# Minibinder contacts with a Parcubacteria cupin

The target was a cupin type-2 domain-containing protein from the Parcubacteria group, possibly represented by a single domain.

Target sequence: MYQRGFYRTMDKDQIFAEIKKEGFSPMYFSVPAGFEYPTHSHETRKLLVFLDGTMTVKVGDETFHCGPRDRILIPGNIHHSAIVGNNGCNFFWSEKI

Starting minibinder, 86 residues: GKSKEEKLLEKLLTDKSNPKIRRKEMKIIQVFHEAEKKGENVKEALIKELEKIPGERFKILRKLLEKMSEKKIEKEMNEIFREELV

Computed backbone of the complex, before any changes:
Amino acid sequence: MYQRGFYRTMDKDQIFAEIKKEGFSPMYFSVPAGFEYPTHSHETRKLLVFLDGTMTVKVGDETFHCGPRDRILIPGNIHHSAIVGNNGCNFFWSEKI
Amino acid sequence: GKSKEEKLLEKLLTDKSNPKIRRKEMKIIQVFHEAEKKGENVKEALIKELEKIPGERFKILRKLLEKMSEKKIEKEMNEIFREELV
């Protein structure tokens, strides 16, 4: 689910290519500080791969403090929420059924 | 509750049944977010992006946005962004 520093040796373009090799179709988002994603669930799995800044993600009862080069795969059908850190957050976003 | 226009906007941007359509929906959501961050006219930015996208679905979406007020567009697109991204 959460893997700290999974992409620690790669630049942005290498990370994008690696996500595609993993079978995802990434899109880039840059979200400002303090933005909140309220608790919800959906059938789709979400892959978030972090480039800059931070995001705190709660999945069920677990909390993950995500930062640059981290990876989190949020499973389908589990309640989760998130809040963007004080310096914003830039990441690649992907989803699959 | 949501207006009829707001419900249709959500329906047209949140269909997950066809991956190619879904990716275009998410591109439109991305354009919204970037325009909002830059303080640009969101309605104009969305309509301009939709003019590049062929197909009846996105033509219907463009015509819907042309009728909606900027305030209603921003409200509904922000809800969609918060629900669809994470």

The site lay mostly on β-strands and included the target's M27, F29, F35, Y37, F91 and W93, with H40, H42 and H80 nearby. The binder approached through helix 2, helix 5 and its C-terminal tail. All structures and binding effects described here were computed, not measured. Each variant was compared with the reference, the best design up to that point, and substitution positions always refer to the binder.

## The strand surface and its surroundings

The first variant combined K to E at position 37 with L to P at position 85. The lysine had hydrogen-bonded to the backbone of target S30, and the leucine had packed against target F29, Y37, F91 and W93. Predicted affinity fell sharply. No reliable bound arrangement emerged. Proline may have distorted the tail and underfilled this aromatic pocket, although the charge reversal could also have contributed.

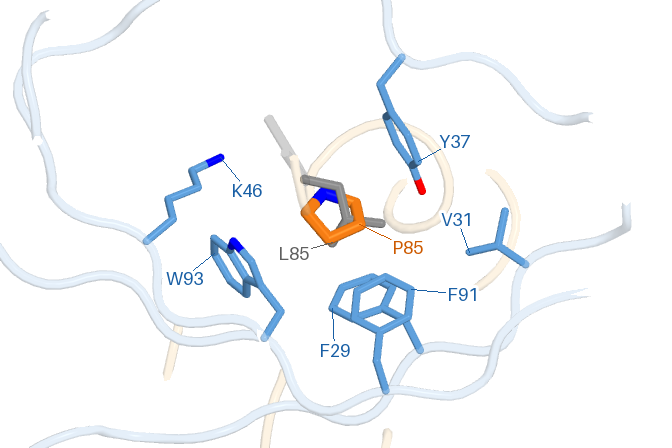
L to P at position 85 near target F29, Y37, F91 and W93, with the old side chain gray, the new one orange and target residues blue. Throughout, dashed lines are the polar contacts of just the one model drawn; only those that persist from model to model count as bonds in the text.

Next came H to N at position 33 and F to L at position 81. The histidine had contacted target V31 and the S30 backbone, and the phenylalanine target F29 and F35. Predicted binding improved, and this variant became the reference. Asparagine kept the backbone hydrogen bond and packed on F29, while leucine retained both aromatic partners. Smaller side chains may have fitted more easily around F29.

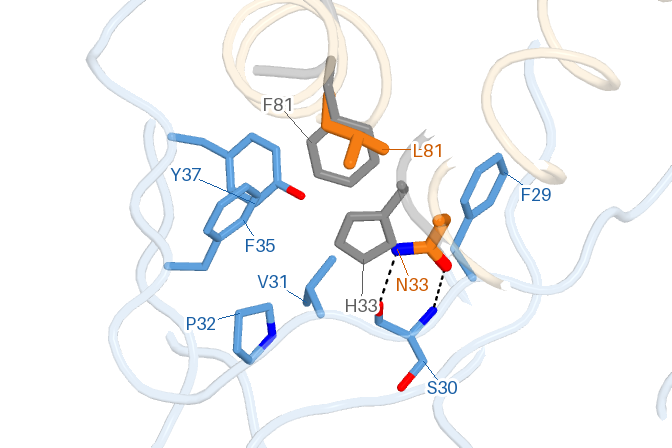
H to N at position 33 and F to L at position 81, with target F29, S30, V31 and F35.

L to M at position 46, in helix 3, and K to Q at position 72, in helix 5, replaced residues without persistent target contacts. The variant was predicted to engage the target more strongly and was carried forward. Neither new residue reached the target, but binder Q30 regained packing on target M27, and the backbone of binder L81 hydrogen-bonded to target Y37. Any benefit was presumably indirect.

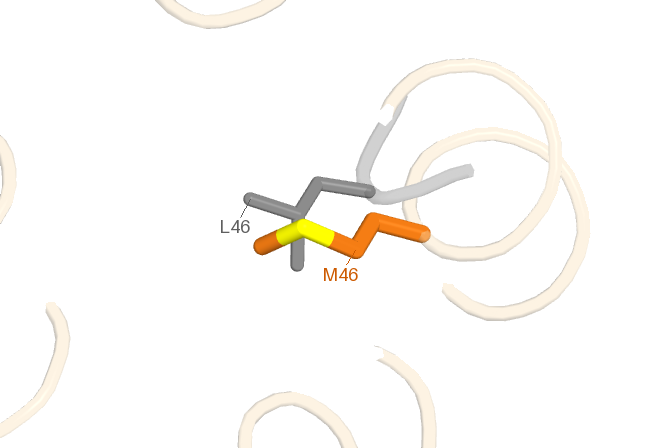
L to M at position 46, with no target residue close enough to draw.

R to A at position 82 and L to A at position 85 removed side chains that had rested on target F35 and in the aromatic pocket, respectively. Adding both was expected to make binding much weaker. The binder shifted, with A82 meeting target F29 and Y37, and A85 packing only on F91 and W93. A methyl group was probably too small to anchor the tail.

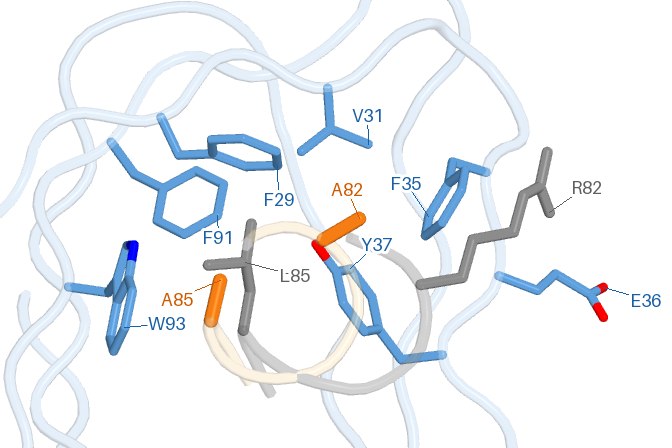
R to A at position 82 and L to A at position 85, with target F29, F35, Y37, F91 and W93.

N to H at position 33 reversed an earlier substitution at target F29 and S30, while N to L at position 78 changed a residue that grazed target F35. The variant lost considerable predicted affinity. Histidine added packing on target S30 and V31, and leucine remained peripheral, but binder R23 lost its packing and L81 its hydrogen bond. The larger ring may have displaced contacts elsewhere.

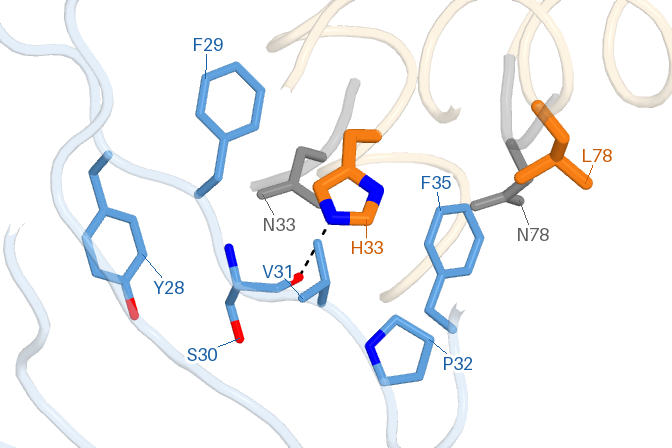
N to H at position 33 and N to L at position 78, with target F29, S30, V31 and F35.

## Helix 2 and the edge of helix 5

M to F at position 26 accompanied E to D at position 83. The methionine had packed on target M27, F29 and W93, whereas the glutamate had only brushed target Y37 and H40. Modelled affinity fell steeply. Phenylalanine kept the same partners and aspartate still skimmed H40, but binder L81 lost its hydrogen bond. A rigid ring perhaps fitted less well than flexible methionine.

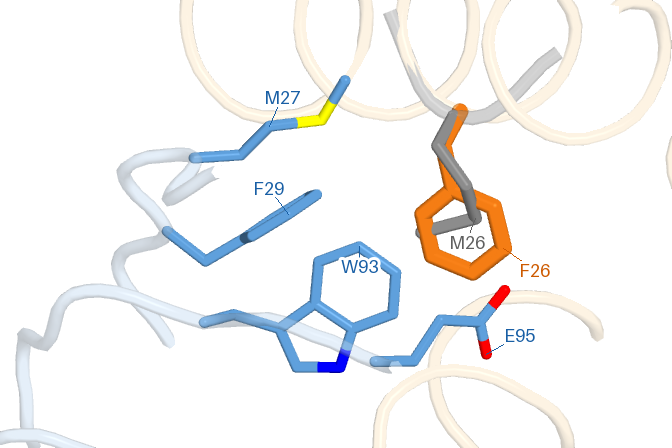
M to F at position 26, with target M27, F29 and W93.

Another variant carried E to Q at position 25, N to L at position 78 and E to K at position 83. The first site had no lasting target contact, and the others lay at the margins of target F35 and of Y37 and H40, respectively. Predicted binding improved, making this the new reference. The new residues remained just as peripheral, and binder E84 lost its backbone hydrogen bond to target K46, so the contacts did not explain the gain. The presence of L78 here did suggest that histidine at position 33 had caused the earlier loss.

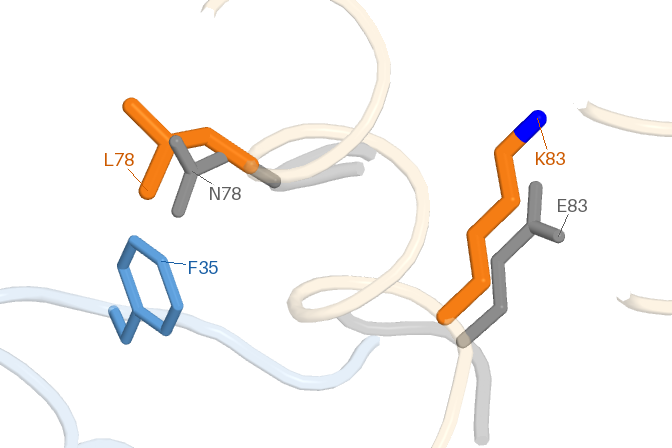
N to L at position 78 and E to K at position 83, with target F35.

R to H at position 23 was paired with R to L at position 82. The first arginine had packed on target S25 and M27 and hydrogen-bonded to the S25 backbone; the second had lain against target F35. This variant engaged the target far less strongly in the predictions. Leucine preserved the F35 contact, but histidine made no stable contact, probably lacking arginine's reach.

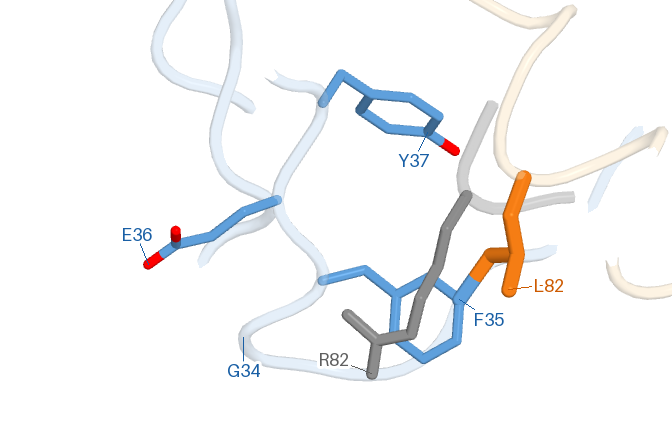
R to L at position 82, with target F35, E36 and Y37.

## The pocket around the tail

L to M at position 85 and V to I at position 86 altered the aromatic pocket's occupant and the terminal residue, which had packed on target Y37 and M55 and hydrogen-bonded through its backbone to H40, H42 and H80. The pair was expected to weaken binding greatly. Methionine kept the backbone hydrogen bond to target W93 but no longer packed against it, while isoleucine additionally reached target L48. The pocket seemed sensitive to shape as well as hydrophobicity.

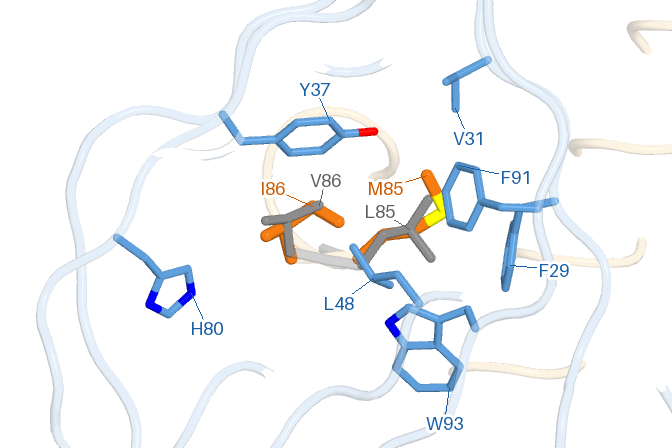
L to M at position 85 and V to I at position 86, with target F29, Y37, L48, F91 and W93.

R to F at position 23 and V to L at position 86 changed the residues facing target S25 and M27, and Y37 and M55, respectively. The variant lost predicted affinity. Phenylalanine retained only the M27 contact, having no side-chain donor for the S25 backbone. Leucine added target L48, which apparently did not compensate.

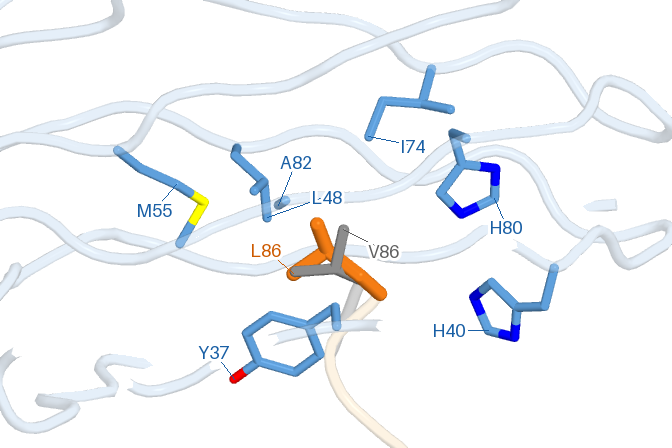
V to L at position 86, with target Y37, H40, L48, M55 and H80.

## Contacts along the two helices

R to E at position 23 and N to H at position 33 replaced the partners of the target's S25 and S30 backbones. With both in place, computed affinity dropped markedly. Glutamate made no lasting contact, and histidine kept its hydrogen bond but traded target F29 for V31. Binder L81 also lost F29, suggesting a loosened fit around that ring.

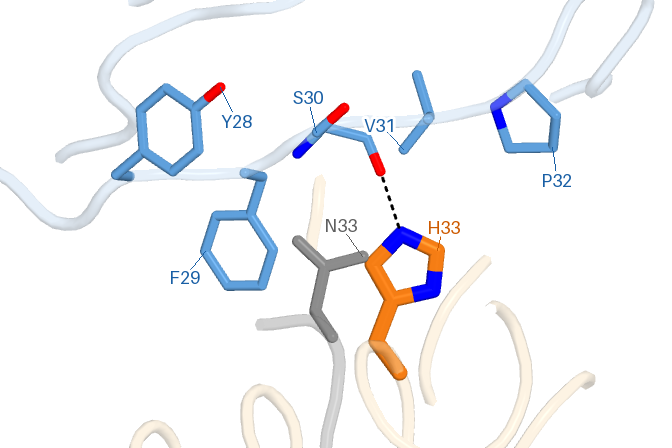
N to H at position 33, with target F29, S30 and V31.

M to L at position 26 changed the residue spanning target M27, F29 and W93, and K to E at position 27 changed one that scarcely met target M27. Predicted binding was weakened. Glutamate stayed marginal, while both L26 and binder L81 lost contact with F29. Branched leucine may have lacked methionine's reach.

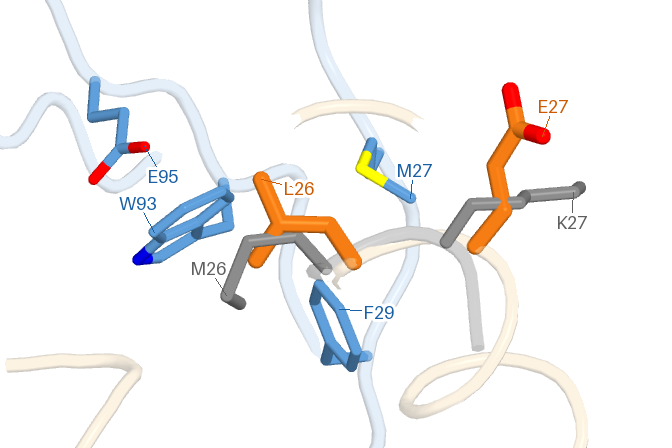
M to L at position 26 and K to E at position 27, with target M27, F29 and W93.

R to E at position 23 recurred with Q to S at position 30 and L to I at position 81. The arginine had held target S25 and M27; the glutamine, M27, F29 and the Y28 backbone; and the leucine, F29, F35 and Y37. This variant was predicted to bind much less strongly. Serine preserved glutamine's contacts, but glutamate and isoleucine only grazed the target, making them the likelier causes.

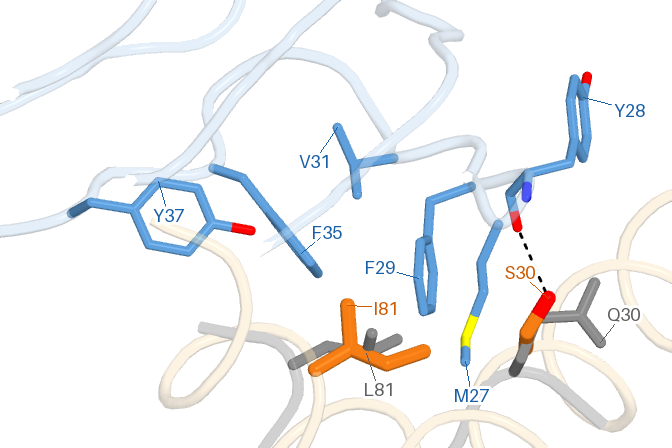
Q to S at position 30 and L to I at position 81, with target M27, Y28, F29, F35 and Y37.

K to L at position 27, at the fringe of target M27, was combined with R to K at position 82, against target F35. These substitutions were expected to make little difference to binding, and the reference was retained. Contacts were unchanged, consistent with lysine's aliphatic stem replacing arginine's against the ring.

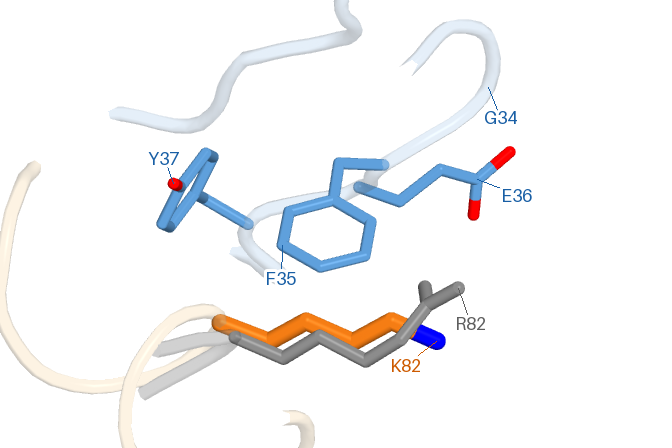
R to K at position 82, with target F35, E36 and Y37.

R to S at position 23 shortened the partner of target S25 and M27, while E to A at position 84 replaced a residue with no consistent contact. The variant lost much of its predicted affinity. Alanine brushed target K46 and W93, but serine held no contact, again implicating the loss of arginine.

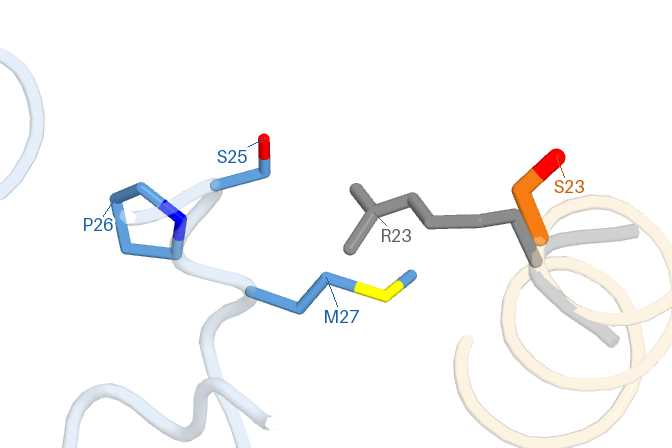
R to S at position 23, with target S25, P26 and M27.

R to K at position 22 came with R to E at position 82. The former arginine had formed a salt bridge with target E95, close to the like-charged K46, and the latter had packed on target F35. Predicted affinity fell. Lysine kept the salt bridge, and glutamate kept F35 while hydrogen-bonding to the backbone of target E36. These contacts offered no clear explanation.

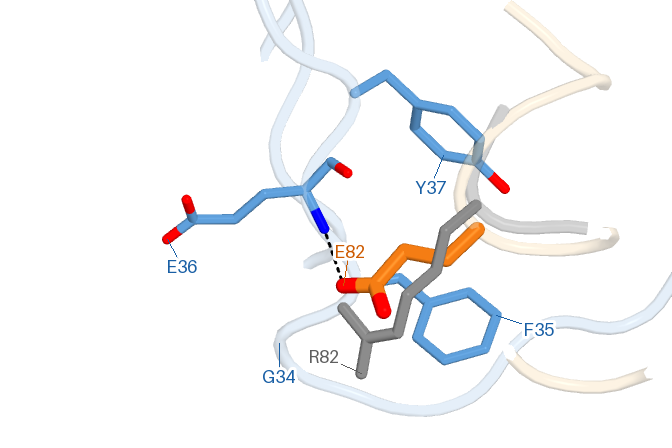
R to E at position 82, with target F35, E36 and Y37.

## The interface as a whole

The best design carried Q25, N33, M46, Q72, L78, L81 and K83. It was predicted to bind far better than the starting design, with a confidently modelled interface.

Final sequence: GKSKEEKLLEKLLTDKSNPKIRRKQMKIIQVFNEAEKKGENVKEAMIKELEKIPGERFKILRKLLEKMSEKQIEKEMLEILRKELV

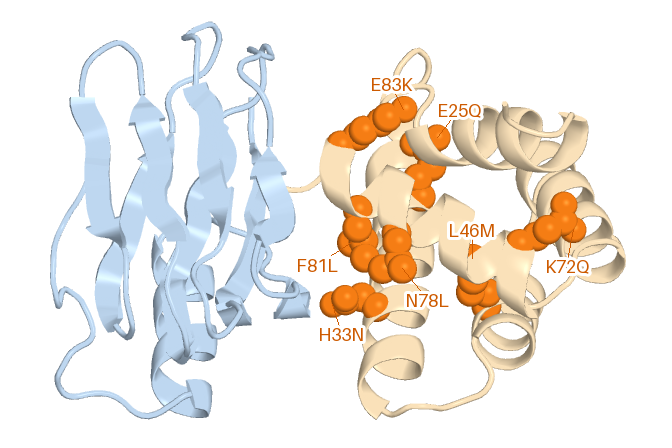
The final complex, with the target pale blue, the binder pale orange and side chains that differ from the start shown as orange spheres.

Because substitutions were made in combination, individual preferences remained inferences. On helix 2, the predictions favored arginine at position 23 to reach the target's S25 backbone, flexible methionine at 26 against M27, F29 and W93, and compact, polar asparagine at 33 beside S30. Binder R22 supplied a positive charge for target E95, while binder Q30 and K37 added hydrogen bonds along the strand.

At the other end, the predictions favored leucine at 81 against target F29 and F35, a long basic residue at 82, leucine at 85 in the aromatic pocket, and a small terminal valine with its backbone presented to the target's histidines. They disfavored designs that replaced R23 or L85, enlarged V86, put a ring at 26 or 33, or placed isoleucine at 81, even when new contacts appeared.